# Nanobody variants against bacterial ribosomal RNA small subunit methyltransferase A

Target sequence: MSTAPSTGDQPPNADDLPRAKRSLGQNFLVDPNTIRAIIGALRASPGDRVFEIGPGRGALTEEMLGQGLEVSVLEKDRVLARYLADRHPQLRVIVGDAMQFAWEGIRGDWRVIGNLPYNVASPIIWDLVARTPAARRMVFTVQKEVAQRLCAAPGSRAYGALSVWVQTFAGVHYERTLGGNVFRPRPKVDSAVVSLDPAGRSLSQAQQEALGQVLRVCFQKRRKQLGSILKSVWSPELEAWLEAQGLDRRVRPEALSPEAFLELARLVGGKI

Starting nanobody, numbered sequentially rather than by an antibody scheme: EVQLVESGGGLVQAGGSLRLSCVASGIDIEDDELAWYRQPPGNERDWVATINPDGTQYADSVKGRFTVSRDNAKNTLYLQMNSLEPEDTATYYCWDEYLMIWGQGTLVTVSS

Computed backbone of the complex, before any changes:
Amino acid sequence: MSTAPSTGDQPPNADDLPRAKRSLGQNFLVDPNTIRAIIGALRASPGDRVFEIGPGRGALTEEMLGQGLEVSVLEKDRVLARYLADRHPQLRVIVGDAMQFAWEGIRGDWRVIGNLPYNVASPIIWDLVARTPAARRMVFTVQKEVAQRLCAAPGSRAYGALSVWVQTFAGVHYERTLGGNVFRPRPKVDSAVVSLDPAGRSLSQAQQEALGQVLRVCFQKRRKQLGSILKSVWSPELEAWLEAQGLDRRVRPEALSPEAFLELARLVGGKI
Amino acid sequence: EVQLVESGGGLVQAGGSLRLSCVASGIDIEDDELAWYRQPPGNERDWVATINPDGTQYADSVKGRFTVSRDNAKNTLYLQMNSLEPEDTATYYCWDEYLMIWGQGTLVTVSS
């Protein structure tokens, strides 16, 4: 049986490639050494399963397939999705929006990777880490500022709600800074590669809601003391909990660890 | 409670204008990075515009027609939408990047 593929076997010339859309935050990786470094951060071996978010023109996708990884991709842009499906018949291509995807369906020993669209990276990561406790490892490119927030320690300037939330579910590591020259089109700011090692922690929906509310209330502008922020729900139990840690109502939220926020949410959840 | 509430949506004819508002309660949005997104019927949510202390940015599809602004005294984010086209029909959402919170959305329908 003849199986000669169509003219889609060769990459089209530059004029035929799908164009970046700023409304989707598309900055395509073009540097081979950077592509290999990002994939290397997955710590994957041939045969390992990888779910890629936002494959774009397939820079990471093609390299991962060449390394023998089992790749599935989620792509919002229908033109890019068709392009990839036509080029890689073995690739599993899902057309969809990462902000609305059913992440609970990612089960078993999967790794996650993505050169995330920068205008939506934070909401995607926020949602994903709570809903994929079984993922083996995740690697993302994001804006450098977002990476700093993801990795920030208590007391540092970048520490905030995103820091606490993500670190509740995963160990987070800053892998490297990327200059704009490794992308096309060039982004306005530097990017960074981060890795996440999920801790396997599951929170109930009620626990997640309580934690999220505490974080939003505590990280409002105007750097307030915890006693002021939580005045209406202050209790002897909360006071005693702080005192056991050598703290009092004057502590600022930025000084509390992710573990402390989780306990705070238990103590005041549903009351704020 | 902490929330963002959009309003100002409705039915408008092509070429018309609307101003959307996003009022924050329980939080102070001063100097936050804030954004508008939209979700057309049966389609995915797309970024529209961003405002932060360094300035504003717009999706190519709305540049020159839409203007994002804020009124810190009213704790409100605005989207002025001019020269509306049927393709602008969508549910519009506001977003606070610092606090990681979405609004509930307001529907804009542009008829031809």

All structures here are computer models, and every effect on binding is predicted from them rather than measured.

## Aspartate 28 to serine, methionine 100 to tyrosine

What happens when the starting nanobody, our first template, takes serine in CDR1 and tyrosine in CDR3? The variant is predicted to bind worse and is set aside. Asp28 only grazes the target's Lys221 and Arg222, whereas Met100 rests against target Ser122, Trp126 and Leu162, with a backbone hydrogen bond to Arg216. The variant has no reliable pose. A rigid ring may fit poorly where flexible methionine sits, though either change could be responsible.

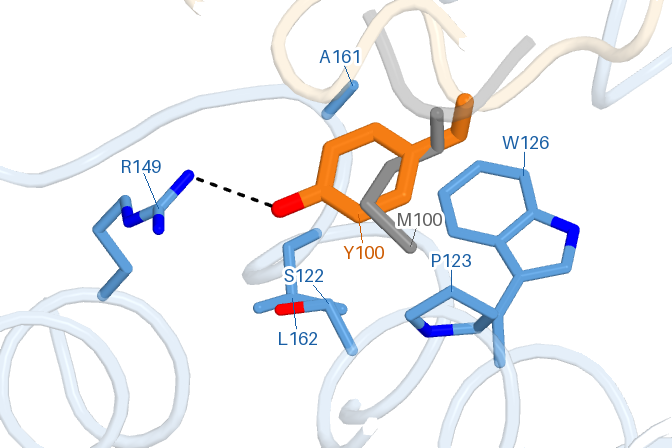
Methionine 100 to tyrosine, with the old side chain gray, the new one orange, and target residues including Ser122, Trp126 and Leu162 blue. Here and below, any dashes link polar atoms that lie close in one sampled model; the description keeps to bonds found in a majority of the models.

## Aspartate 28 to tyrosine, tyrosine 98 to arginine

How does a ring at 28 fare alongside a positive charge at 98? The pair is predicted to destabilize the complex, so the template stays. Tyr98 lies against the target's Lys221, which Asp28 also brushes. Trading an acid and a ring for a ring and a base could repel that lysine, but no dependable pose emerges to confirm it.

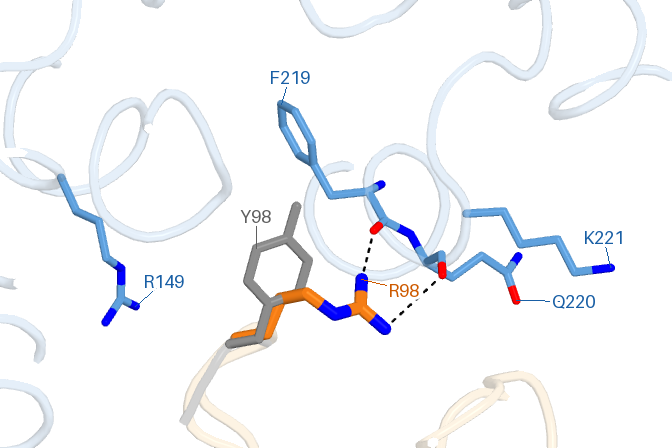
Tyrosine 98 to arginine, near target Arg149 and Lys221.

## Glutamate 30 to isoleucine, glutamate 97 to glutamine

What if CDR1 and CDR3 each give up an acid? This is predicted to be harmful and is not kept. Glu30 hardly reaches target Lys221, but Glu97 hydrogen-bonds to target Ser122 and holds Arg149 through a salt bridge and a backbone hydrogen bond. The variant cannot be placed confidently. Neutral glutamine cannot form a salt bridge, making position 97 the likelier cause.

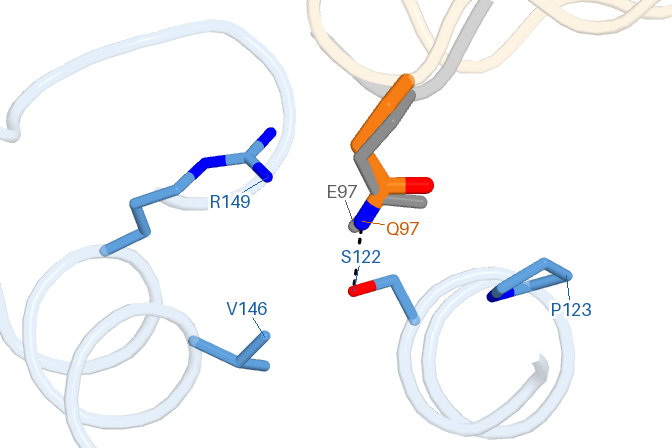
Glutamate 97 to glutamine, beside target Ser122 and Arg149.

## Isoleucine 27 to leucine, aspartate 32 to glutamate

What do two conservative changes in CDR1 do? The variant is predicted to bind worse, and the template is unchanged. Ile27 packs against target Gln220, and Asp32 forms a salt bridge with target Lys221. The replacements preserve chemistry while altering branching and reach, so shape may matter, but the modelled pose is too uncertain to tell.

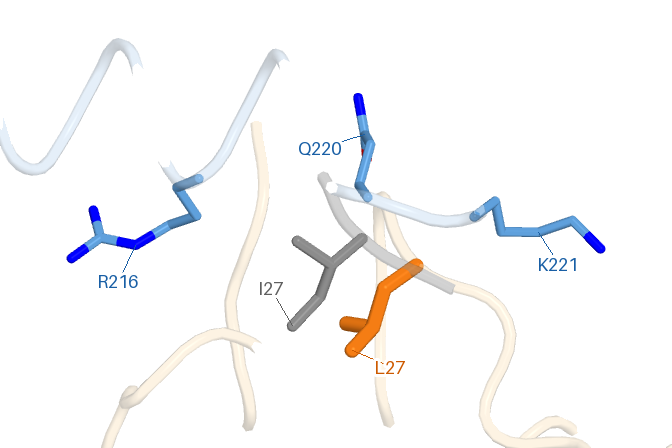
Isoleucine 27 to leucine, near target Arg216, Gln220 and Lys221.

## Aspartate 54 to arginine

What comes of reversing a charge in CDR2? This change is predicted to stabilize the complex, and the variant becomes the template. Asp54 has no consistent partner, while Arg54 forms a salt bridge with the target's Glu145. A long, positive side chain plausibly suits an acidic neighbour that aspartate would repel.

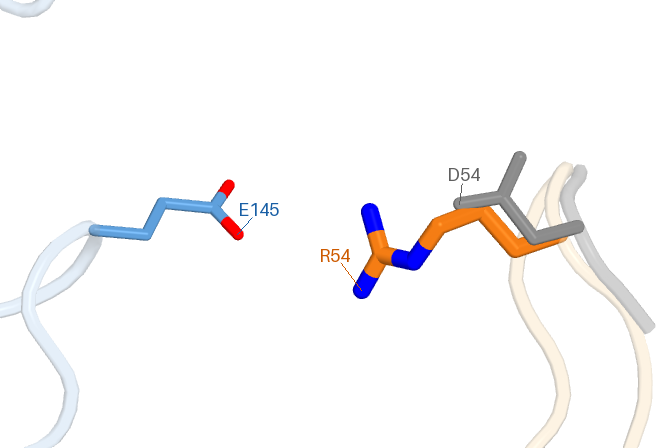
Aspartate 54 to arginine, with target Glu145.

## Tyrosine 98 to asparagine, methionine 100 to isoleucine

How does CDR3 respond to a smaller residue at 98 and a branched one at 100? Together they are predicted to be helpful, and both join Arg54 in the template. Tyr98, which by now leans on target Arg149, gives way to an asparagine that only skims Arg149 and Ala161. Ile100 keeps methionine's hydrophobic contact with target Trp126 and Leu162, loses Ser122, and makes a backbone hydrogen bond to Arg216. Shedding the ring may let the loop settle, but neither change can be credited alone.

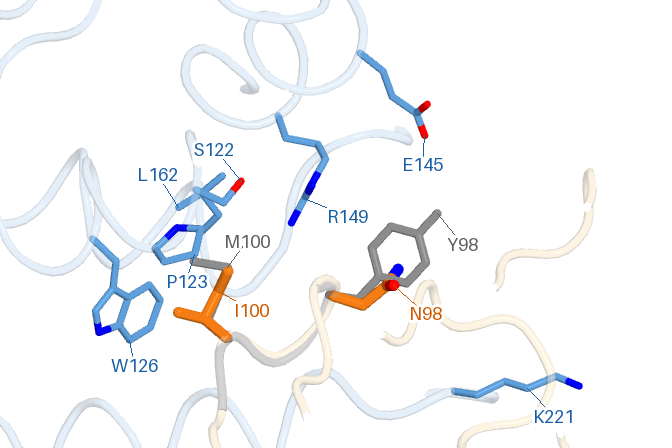
Tyrosine 98 to asparagine and methionine 100 to isoleucine, among target Trp126, Arg149 and Leu162.

## Glutamate 97 to aspartate, isoleucine 100 to tryptophan

What about a shorter acid and a large ring in CDR3? The variant is predicted to bind far worse and is dropped. In the template, Glu97 links target Ser122 and Arg149, while Ile100 nestles against Trp126 and Leu162. No convincing pose survives the changes. Aspartate may fall short of its partners, tryptophan may be too bulky, or both.

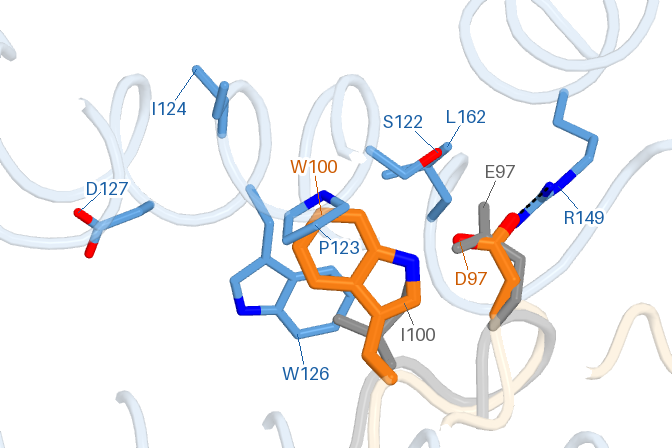
Glutamate 97 to aspartate and isoleucine 100 to tryptophan, with target Ser122, Trp126, Arg149 and Leu162.

## Glycine 26 to asparagine, leucine 99 to tyrosine

What follows from enlarging a residue in each of CDR1 and CDR3? The pair is predicted to destabilize the complex greatly, so the template stands. Asn26 retains glycine's backbone hydrogen bond to target Gln220. Tyr99 keeps the backbone bond to target Arg216 but gives up leucine's packing on Arg216 and Phe219, instead touching Gln220 and hydrogen-bonding to the Lys221 backbone. The nanobody's Asp28, Glu30 and Asp32 also gain bonds to Lys221. These polar gains apparently fail to replace the lost packing.

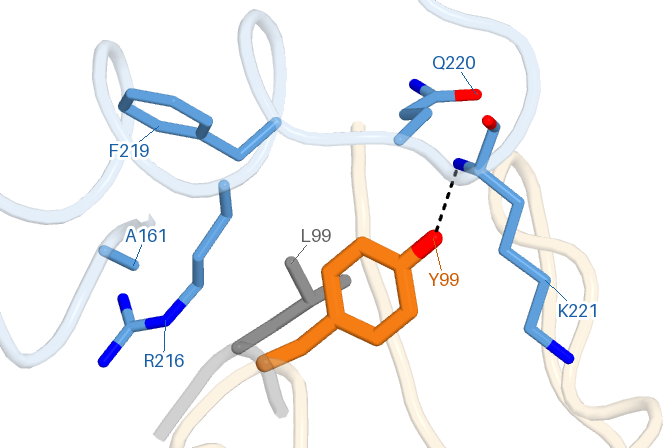
Leucine 99 to tyrosine, beside target Arg216, Phe219, Gln220 and Lys221.

## Glutamate 30 to serine, isoleucine 100 to methionine

How does serine at 30 combine with methionine's return at 100? This variant is predicted to bind better and becomes the template. Like glutamate, Ser30 scarcely meets target Lys221. Met100 recovers contact with target Ser122 while retaining Trp126, Leu162 and the backbone bond to Arg216. The nanobody's Val2 gains packing on target Gln213, and Ile27 on Arg216, although Arg54 loses its salt bridge to Glu145. Methionine may fill its site more fully, but its effect is not separated from serine's.

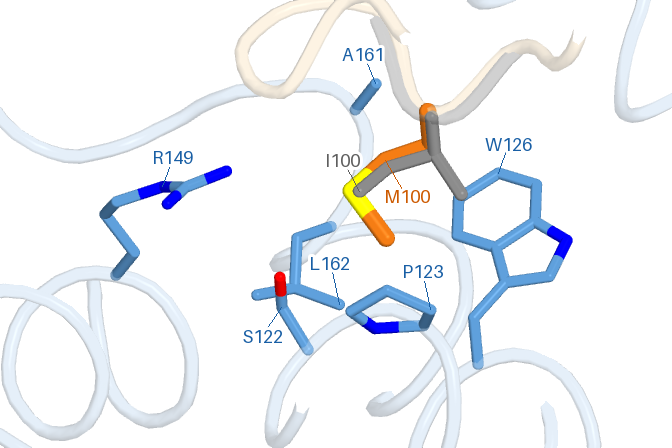
Isoleucine 100 to methionine, against target Ser122, Trp126 and Leu162.

## Glycine 26 to histidine, asparagine 98 to histidine

What does histidine do at both positions? The changes are predicted to be harmless, but bring no clear gain and are not adopted. Gly26 grazes target Val217 and Gln220, and His26 only Gln220. His98 is as loosely engaged with target Arg149 and Ala161 as asparagine is. The nanobody's Ile27 loses contact with Arg216. Both changed positions seem peripheral enough to accept histidine.

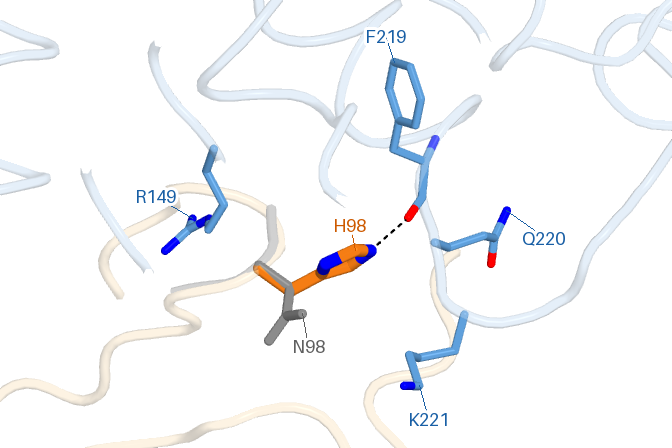
Asparagine 98 to histidine, near target Arg149 and Lys221.

## Methionine 100 to phenylalanine

What happens with phenylalanine at 100 as the only change? It is predicted to be very harmful, and methionine stays. Met100's fit against target Ser122, Trp126 and Leu162 gives way to a complex with no trustworthy pose. Phenylalanine is hydrophobic too, so shape is the probable problem. This agrees with the earlier tyrosine and tryptophan variants and with the tolerance for isoleucine.

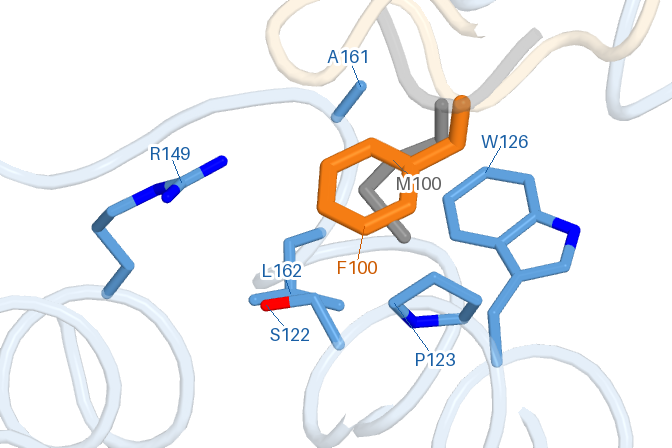
Methionine 100 to phenylalanine, with target Ser122, Trp126 and Leu162.

## Isoleucine 27 to glutamate, isoleucine 101 to leucine

What if isoleucines in CDR1 and CDR3 are both replaced? Binding is predicted to be much worse, and neither change is kept. Both isoleucines pack against target Arg216. Leu101 still does, but Glu27 instead packs on and hydrogen-bonds to Gln220. The nanobody's Val2 trades packing on target Gln213 for a backbone bond, and Leu99 loses Phe219 and Gln220. The isoleucines may help seat their neighbours.

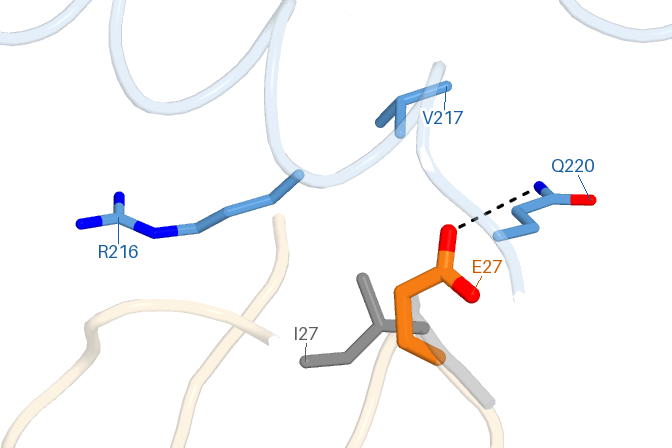
Isoleucine 27 to glutamate, near target Arg216 and Gln220.

## Aspartate 28 to glutamine, isoleucine 101 to tyrosine

How do an amide at 28 and a ring at 101 perform? They are predicted to destabilize the complex severely, leaving the template in place. Gln28 preserves the backbone hydrogen bond that Asp28 now makes to target Gln220, and adds packing on Lys221. Tyr101 still touches target Arg216. However, the nanobody's Val2, Ile27 and Leu99 lose their respective packing on Gln213, Arg216 and Phe219, suggesting a wider disturbance.

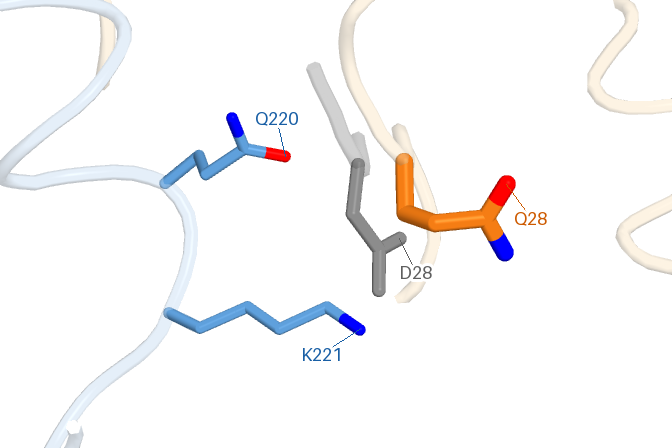
Aspartate 28 to glutamine, beside target Gln220 and Lys221.

## Aspartate 28 to tyrosine, leucine 99 to methionine

What results from tyrosine at 28 with an unbranched chain at 99? The variant is predicted to bind far worse and is discarded. Tyr28 loses aspartate's backbone bond to target Gln220 and finds no stable partner. Met99 keeps leucine's contacts with target Arg216 and Phe219, but not Gln220. Farther away, the nanobody's Asp60 loses its salt bridge with target Arg22. Weaker anchoring at Gln220 may contribute, though the blame cannot be divided.

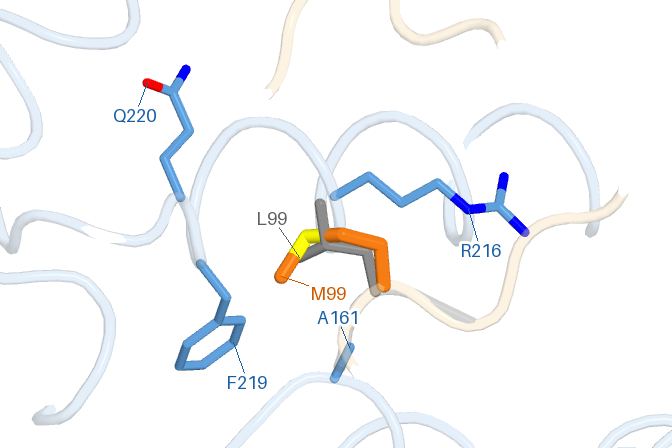
Leucine 99 to methionine, with target Arg216, Phe219 and Gln220.

## Isoleucine 101 to glutamine

What does a polar side chain at 101 do on its own? The change is predicted to be strongly harmful, so isoleucine remains. Gln101 keeps the packing on target Arg216 and adds a hydrogen bond to it, yet the nanobody's Ile27 loses Arg216 and Leu99 loses Phe219. That Phe219 contact also disappears in the variants with leucine or tyrosine at 101, suggesting that isoleucine's particular shape supports the loop.

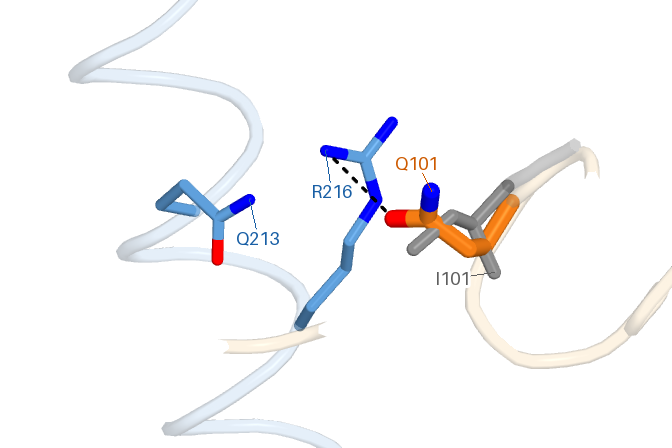
Isoleucine 101 to glutamine, near target Gln213 and Arg216.

## What this target wants from a binder

The best design carries glutamate 30 to serine, aspartate 54 to arginine and tyrosine 98 to asparagine. It has a confidently modelled interface and is predicted to bind far better than the starting nanobody.

Final sequence: EVQLVESGGGLVQAGGSLRLSCVASGIDISDDELAWYRQPPGNERDWVATINPRGTQYADSVKGRFTVSRDNAKNTLYLQMNSLEPEDTATYYCWDENLMIWGQGTLVTVSS

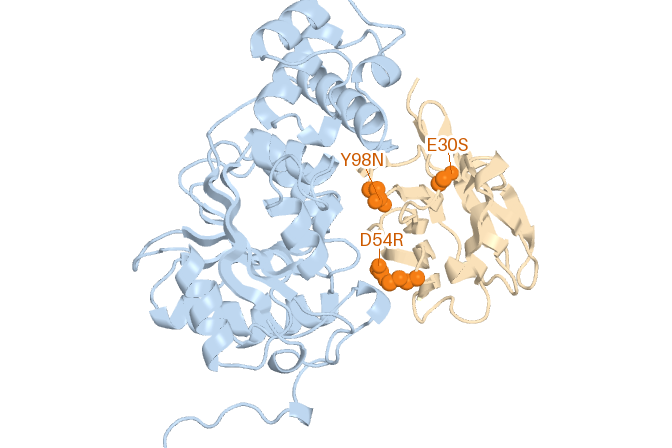
The final complex, with the target pale blue, the nanobody pale orange and side chains that differ from the start as orange spheres.

The predictions favor a CDR3 with glutamate at 97, reaching target Ser122 and Arg149, and leucine at 99, against Arg216, Phe219 and Gln220. Position 100 suits a non-aromatic hydrophobic chain, such as methionine, against Trp126 and Leu162. Isoleucines at 101 and 27 pack on Arg216, while Asp28's backbone holds Gln220. Of these positions, only 100 and 101 are tested alone.

Other nanobody residues contribute without being varied. Trp95 and Trp102 lie on target Pro123, Tyr37 and Trp47 meet Asn119, and Glu44, Asp46 and Asp60 pair with target Arg78, Lys76 and Arg22, respectively.

At the margins, the models accept serine at 30 and asparagine or histidine at 98. They prefer arginine to aspartate at 54, although its salt bridge does not persist. They argue against rings at 100, replacing Ile101, neutralizing or shortening Glu97, and gaining hydrogen bonds at the expense of packing around target Arg216 and Phe219.